# Editing a minibinder against a bacterial DUF985 domain-containing protein

Target sequence: MTAQDVIKKFNLSPLPEEGGYFRVTYRASGSIPASALPDLGGDRQYSSCIYYLITPEQFSGLHAVKSAEIFHFYAGDPVQMVQINANGELHTCVLGSDLEKDHSPQVVVQPNVWQGTKLLSGGAWALLGCTVSPGFEYEDFINGTFDELSKTFPQHKELIREYTHM

Starting binder sequence: SSSDEDDMTPEQVREQFEENMRIIEHLIKKARKGDKIALKKLEKAIKHLEVLLKNARRAGAPDLADEIRAELERVQAEYEEIAAQ

Backbone model:
């Protein structure tokens, strides 16, 4: 099964800023009023969920989301996630299904943490699930550019280059 | 080639069309505020609309194709207006 087979099977489409391919699988019908969400720019649904596909050419470039994001590994090859917090501390993990190799099948990224995800070398594709609560709106997405992030975290410049789209 | 070369059903085209329009409206908002990266990404999202129009026609869905064409024309005009600033 190729990445193109997965794209067709799940009707995935490209995600132009972050990279990769996705499809929205769930948006809760209930809504939380903006008055209960002081850190967000309006009303939000209770939660949202996507399929998210990573290939060698289409990886999750460094970005932040204003709400917590929960990743689930579903199928394919393992991926490395990098996270940079506000203090510039770097954390890495491998999202995957091989528990003997200490893969994590689930990872939580806290709000406003810079995150990026790429296949480990030699991987062909990875299918993930991503849940955001409160539900994702595109205004919650903060793109991580090489120029800005390498200025903010110069100690991580080469990692940032690897995890940003040019 | 991309998934746009496989035979899509009208339902698959509509699903991608509706989500691509959400992305496009977001990118337009950012580009109008001067975000040049968003303007570049909007061009890519417009190309995806063109692919979806082609797939709607191949799927024999003329009403859906008319909807996509109308949005494509509107979005292309907004792109050109922003790019000219």
């Amino acid at each position: 099964m190729t990445a193109q087979d997965v794209i067709k099977k799940f009707n995935l489409s490209p995600l132009p800023e972050e990279g990769g391919y996705f499809r929205v699988t769930y948006r809760a019908s209930g809504s939380i009023p903006a008055s209960a969400l002081p850190d967000l720019g309006g009303d939000r649904q209770y939660s949202s969920c996507i399929y998210y596909l990573i290939t060698p050419e289409q990886f999750s470039g460094l970005h932040a989301v204003k709400s917590a994001e929960i990743f689930h590994f579903y199928a394919g090859d393992p991926v490395q996630m990098v996270q940079i917090n506000a203090n510039g501390e770097l954390h890495t993990c491998v999202l995957g299904s091989d528990l003997e190799k200490d893969h994590s099948p689930q990872v939580v990224v806290q709000p406003n943490v810079w995150q990026g995800t790429k296949l480990l070398s030699g991987g062909a594709w990875a299918l993930l699930g991503c849940t955001v609560s409160p539900g994702f709106e595109y205004e919650d997405f903060i793109n991580g550019t090489f120029d800005e992030l390498s200025k903010t975290f110069p100690q991580h410049k080469e990692l940032i280059r690897e995890y940003t789209h040019m | 080639s991309s998934s746009d070369e496989d035979d899509m059903t009208p339902e698959q085209v509509r699903e991608q069309f509706e989500e691509n329009m959400r992305i496009i409206e977001h990118l337009i908002k950012k580009a109008r505020k001067g975000d040049k990266i968003a303007l570049k990404k909007l061009e890519k999202a417009i190309k995806h609309l063109e692919v979806l129009l082609k797939n709607a026609r191949r799927a024999g869905a003329p009403d859906l194709a008319d909807e996509i064409r109308a949005e494509l024309e509107r979005v292309q005009a907004e792109y050109e207006e922003i790019a000219a600033q």

The site spanned target residues Lys8 to Arg27, together with Tyr138. The 85-residue binder laid its first helix across the target's Pro16, Phe22 and Tyr138, a patch flanked by charged Glu17, Arg23 and Arg27. Its second helix met target Pro14, Pro16 and Glu17.

Every structure, gain, loss and tie described here was computed rather than measured. Each variant was made from, and compared with, the best design so far, called the incumbent.

## His48 to Tyr

His48, in the binder's second helix, rested against target Pro14. The variant ranked better and became the incumbent. Tyrosine kept that contact and added target Ser13, probably because its longer aromatic side chain covered more of the strand.

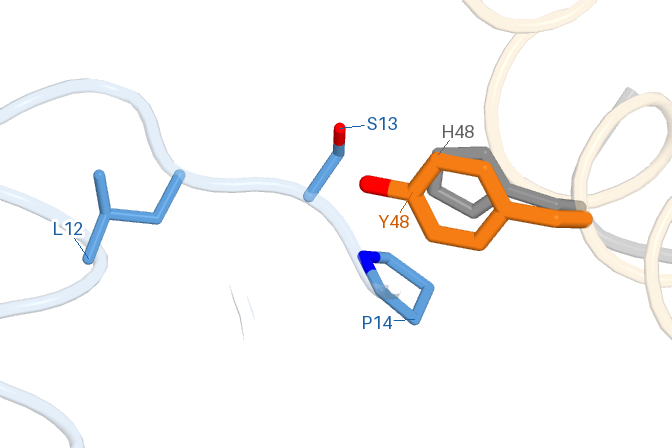
His48 to Tyr, with the old side chain gray, the new one orange, and target Leu12, Ser13 and Pro14 blue. These views use one predicted model apiece and draw its polar contacts as dashes; the description keeps to bonds found in a majority of the models.

## Gln12 to Thr, His26 to Leu, Tyr48 to Trp

Binder Gln12 met target Asn11, His26 touched target Glu17 and Tyr138, and Tyr48 covered target Ser13 and Pro14. This variant scored far below the incumbent and could not be placed reliably. Leucine cannot make histidine's hydrogen bond to Glu17, but any of the edits could have been responsible.

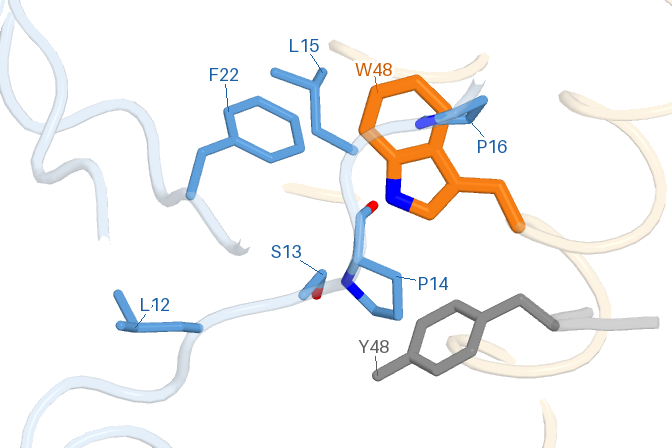
Tyr48 to Trp, with target Ser13, Pro14 and Pro16.

## Gln16 to Asn

Binder Gln16 hydrogen-bonded to the target's Asn11 and Leu12 backbone and touched its Ser13. The variant ranked about level and was not kept. The shorter amide retained only the Asn11 bond, suggesting that the other contacts added little.

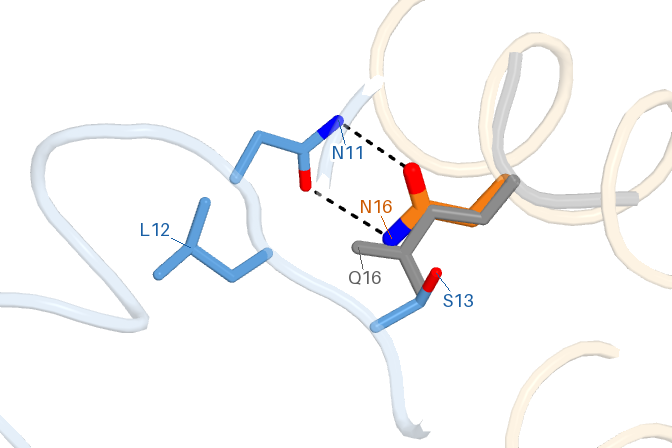
Gln16 to Asn, with target Asn11, Leu12 and Ser13.

## Ile23 to Leu, Lys30 to Trp, Lys41 to Gln

Binder Ile23 sat on target Pro16, Phe22 and Tyr138. Lys30 formed a salt bridge with target Glu17, and Lys41 bonded to the target's Pro16 backbone. The edits were predicted to destabilize the complex greatly. Leucine lost Phe22, tryptophan merely grazed target Glu139, and glutamine lacked the backbone bond. Both nonpolar and polar losses may have contributed.

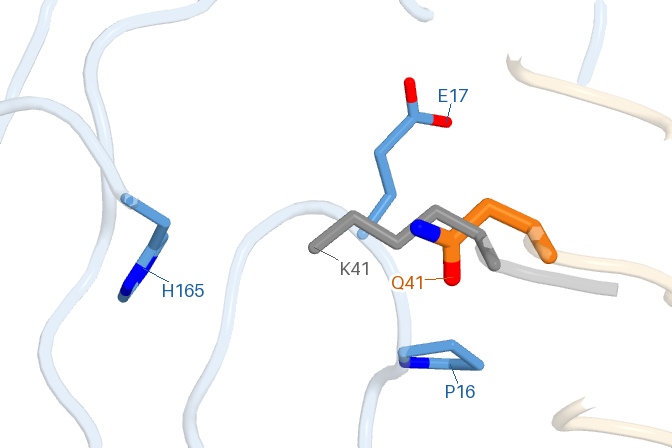
Lys41 to Gln, with target Pro16 and Glu17.

## Tyr48 to Met

Binder Tyr48 lay over target Ser13 and Pro14. With methionine there, the design ranked far worse. Only the Pro14 contact remained at this position, and binder Gln16 and His26 lost hydrogen bonds. A rigid ring with tyrosine's reach may have steadied the wider interface.

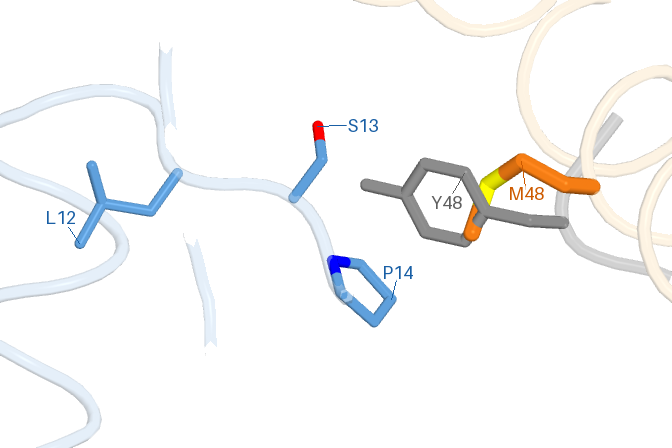
Tyr48 to Met, with target Ser13 and Pro14.

## Glu15 to Asp, Glu19 to Gln, Ala45 to His

Binder Glu15 and Glu19 formed salt bridges with target Arg23 and Arg27 respectively, while Ala45 brushed target Pro16. The result fell far below the incumbent, with no dependable pose. Shortening one acid, neutralizing the other and crowding Pro16 were all possible causes.

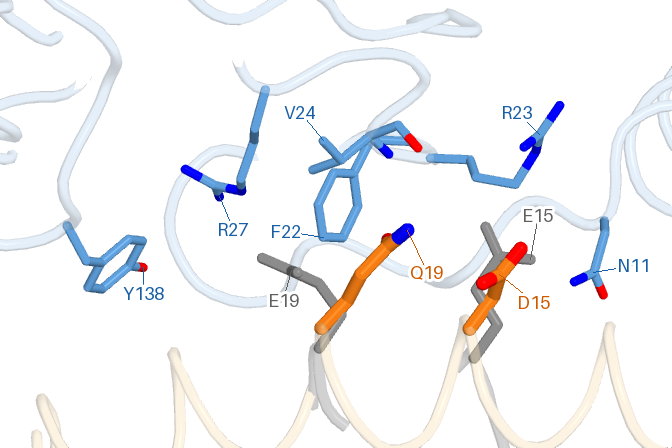
Glu19 to Gln and Glu15 to Asp, with target Arg23 and Arg27.

## Gln16 to Asn, Lys41 to Asn, Tyr79 to His, Glu80 to Ala

Binder Gln16 bonded to target Asn11 and Leu12, and Lys41 to the target's Pro16 backbone. Tyr79 and Glu80, in the binder's third helix, had no lasting target contact. The variant scored above the incumbent and replaced it.

Asn16 held the Asn11 bond, and Asn41 stayed against target Pro16 and Glu17, while binder Lys44 took over the Pro16 backbone bond. That handover may have helped. Asn16 alone had been neutral, and none of the other edits was isolated.

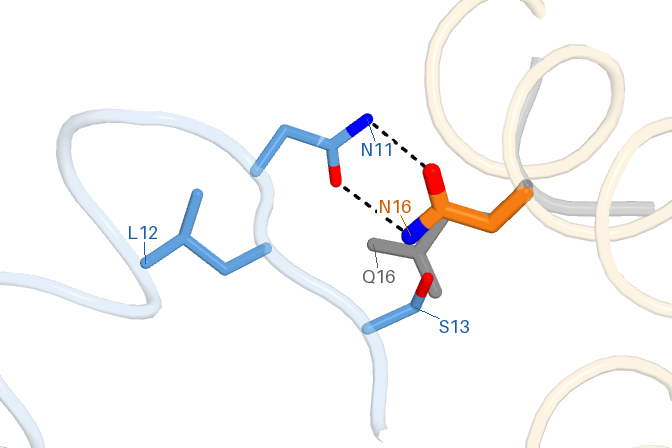
Gln16 to Asn, with target Asn11, Leu12 and Ser13.

## Ser2 to Asn, Ser3 to Leu, Asp6 to Ile

In the binder's N-terminal loop, Ser3 grazed target Lys8, while Ser2 and Asp6 made no steady contact. These edits were predicted to stabilize the complex and were carried forward.

Asn2 made a backbone hydrogen bond with target Gln4. Leu3 settled against target Ile7, Pro14 and Tyr21, and Ile6 against target Gln4, Ile7 and Lys8. Together they probably extended the interface by burying nonpolar surface that the small polar residues had left uncovered.

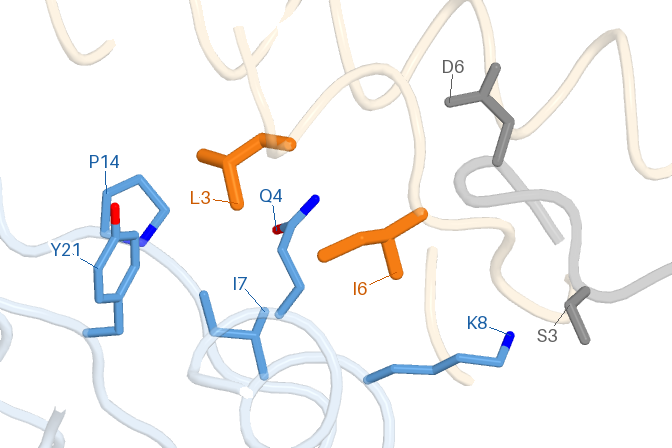
Ser3 to Leu and Asp6 to Ile, with target Ile7, Pro14 and Tyr21 and the old binder laid onto the new pose.

## Glu15 to Gln, Glu19 to Asp, Ala45 to Leu

Binder Glu15 paired with target Arg23, Glu19 engaged target Phe22, Val24, Arg27 and Tyr138, and Ala45 skimmed target Pro16. By the model, the variant was far less likely to bind. Gln15 bonded to target Asn11 and Leu45 pressed on Pro16, but both arginine salt bridges vanished. Aspartate seemed too short to do glutamate's job, although its share of the loss was unclear.

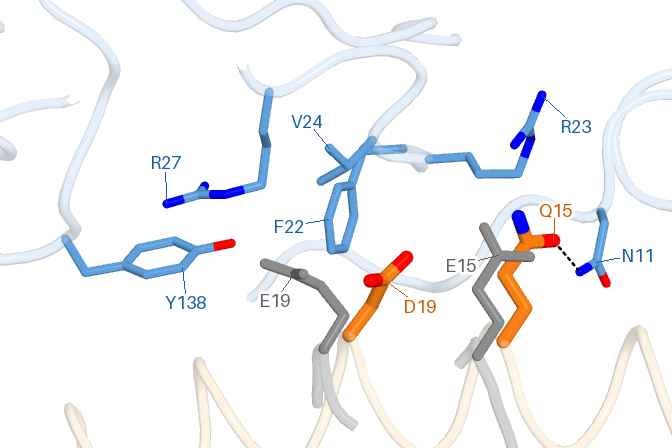
Glu19 to Asp and Glu15 to Gln, with target Arg23, Arg27 and Tyr138.

## Glu19 to Arg, Arg22 to Asp, Asn41 to Ile

Binder Glu19 paired with target Arg27, Arg22 lay near that same positive charge while touching target Tyr138, and Asn41 met target Pro16 and Glu17. The combination ranked far worse. Arg19 bonded instead to target Asn11 and Ser13, Asp22 scarcely reached Tyr138, and Ile41 kept the same neighbours. Both arginine salt bridges disappeared, suggesting that the charges were not interchangeable.

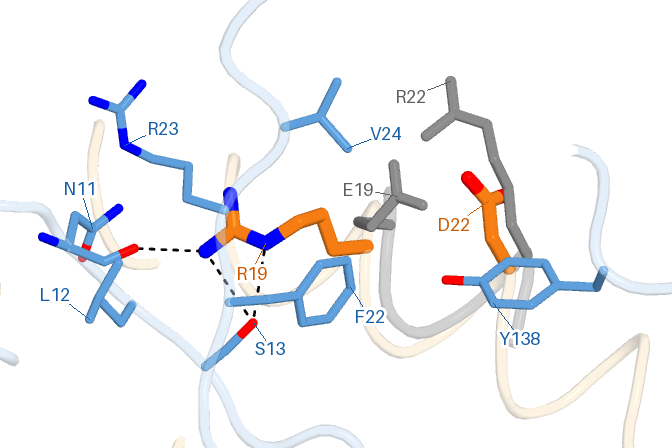
Glu19 to Arg and Arg22 to Asp, with target Asn11, Ser13 and Tyr138.

## Glu15 to Ala, His26 to Phe, Leu27 to Phe, Ala45 to Pro

Binder Glu15 paired with target Arg23, His26 and Leu27 contacted target Glu17, and Ala45 lay beside target Pro16. The variant scored far below the incumbent. Ala15 lost the salt bridge, and the phenylalanines left Glu17 for contacts with target Pro16, Tyr138 and Glu139. Lost polar pairing may have mattered, and proline could have strained the second helix.

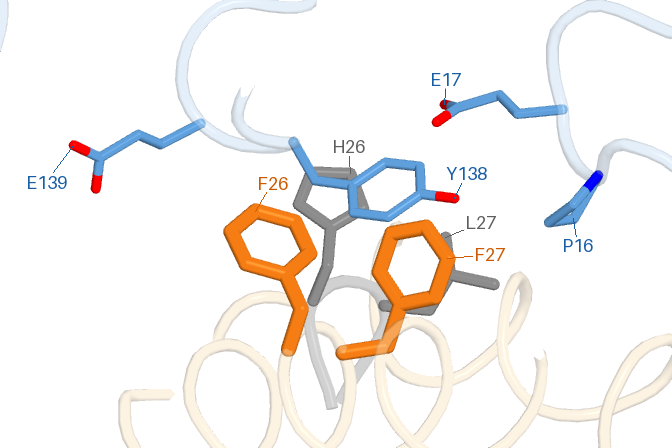
His26 to Phe and Leu27 to Phe, with target Pro16, Glu17 and Tyr138.

## Glu19 to Arg, Arg22 to His, Ile23 to Asn

All three binder residues touched target Tyr138, and Glu19 also paired with target Arg27. Predicted binding became far less likely, and no trustworthy pose emerged. Plausibly, Arg19 repelled the target's arginines and polar Asn23 suited the nonpolar patch poorly.

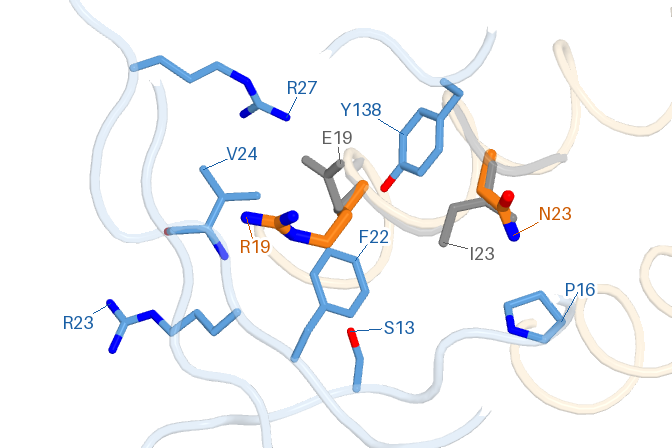
Glu19 to Arg and Ile23 to Asn laid onto the incumbent's pose, with target Phe22, Arg27 and Tyr138.

## Ala45 to Leu

Binder Ala45 made only glancing contact with target Pro16. This edit alone ranked far worse. Leucine packed against Pro16, but binder Lys44 lost its hold there and His26 lost its bond to target Glu17. The added bulk apparently displaced more useful contacts, which could also explain the earlier Leu45 variant.

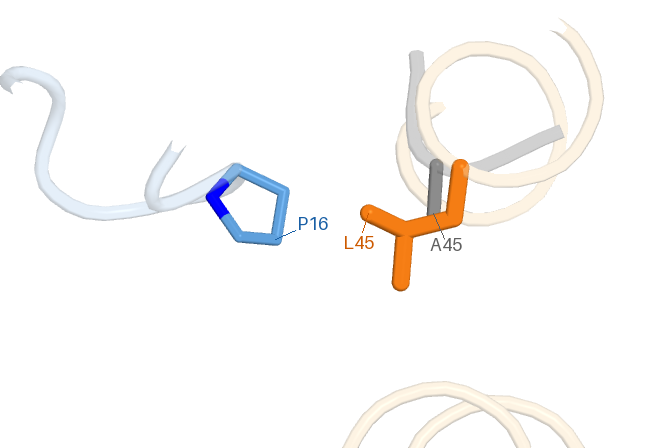
Ala45 to Leu, with target Pro16.

## Leu3 to Val, Asp7 to Tyr, Ile23 to Leu

Binder Leu3 covered target Ile7, Pro14 and Tyr21, Asp7 grazed target Lys8, and Ile23 sat on target Pro16, Phe22 and Tyr138. Strong destabilization of the complex was predicted. Val3 lost steady contact, Tyr7 still only grazed Lys8, and Leu23 again missed Phe22. Side-chain shape seemed to matter beyond hydrophobicity.

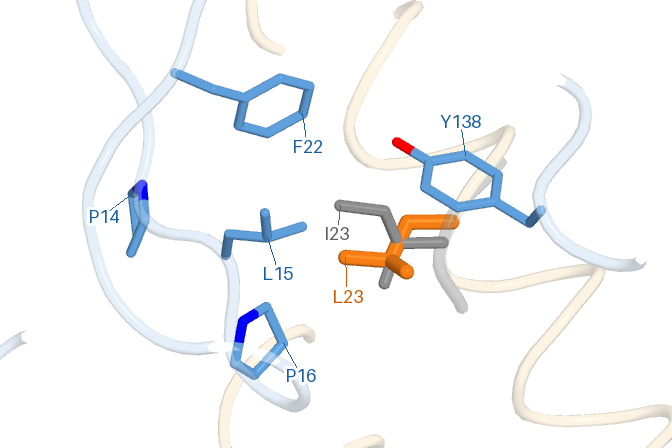
Ile23 to Leu, with target Pro16, Phe22 and Tyr138.

## Gln12 to Asn

Binder Gln12 leaned on target Asn11. The variant scored about the same, so the incumbent stayed. Asparagine kept the contact and added a backbone hydrogen bond, suggesting that either amide fitted here.

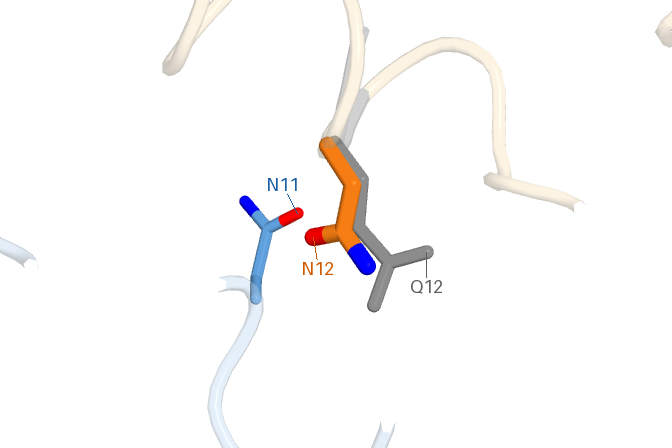
Gln12 to Asn, with target Asn11.

## Asp7 to Glu, Ile23 to Phe, Leu27 to Met

Binder Asp7 brushed target Lys8, Ile23 covered target Pro16, Phe22 and Tyr138, and Leu27 met target Glu17. The variant ranked worse. Glu7 gained nothing, Phe23 traded Phe22 for Glu17, and Met27 hardly reached Glu17. Binder His26 also lost its Glu17 bond, perhaps because the larger ring shifted the helix.

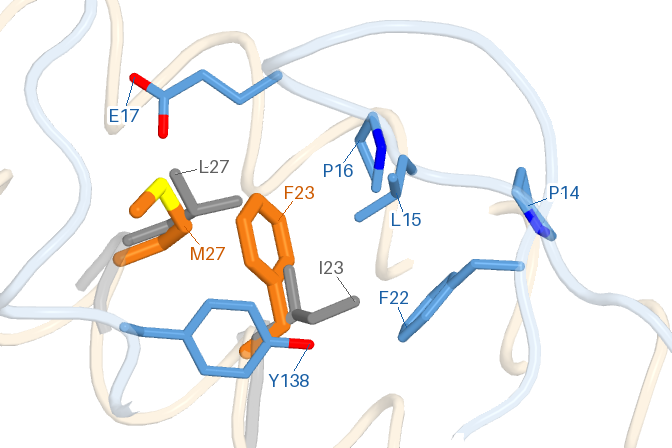
Ile23 to Phe and Leu27 to Met, with target Glu17, Phe22 and Tyr138.

## The final design and what the predictions favored

The best design combined His48 to Tyr, Gln16 to Asn, Lys41 to Asn, Tyr79 to His, Glu80 to Ala, Ser2 to Asn, Ser3 to Leu and Asp6 to Ile. It ranked far better than the start, with a confidently predicted interface.

Final sequence: SNLDEIDMTPEQVRENFEENMRIIEHLIKKARKGDKIALKNLEKAIKYLEVLLKNARRAGAPDLADEIRAELERVQAEHAEIAAQ

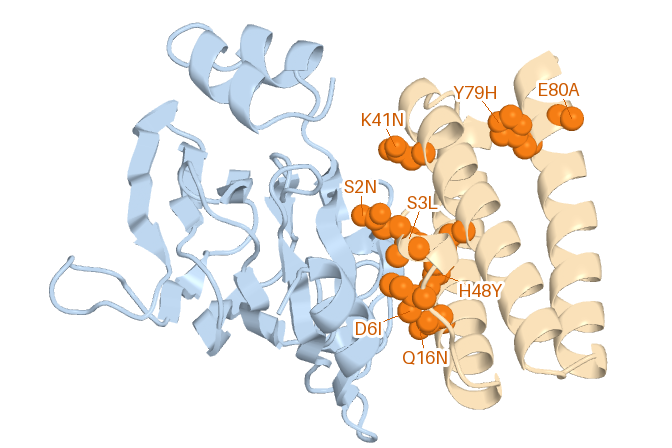
The final complex, with the target pale blue, the binder pale orange and changed side chains as orange spheres.

The predictions favored binder Ile23 on the target's Pro16, Phe22 and Tyr138, surrounded by matched polar groups: Glu15 and Glu19 facing target Arg23 and Arg27, and His26 and Lys30 facing target Glu17. They also favored Tyr48 over target Ser13 and Pro14, nonpolar Leu3 and Ile6 around target Ile7, and a lysine bonded to the target's Pro16 backbone. Binder positions 12 and 16 accepted either amide.

The clearest things to avoid were leucine's bulk at binder position 45 and methionine at 48. Variants that shortened, neutralized or reversed the interface glutamates, or replaced Ile23, also consistently ranked worse, though those edits always came with others.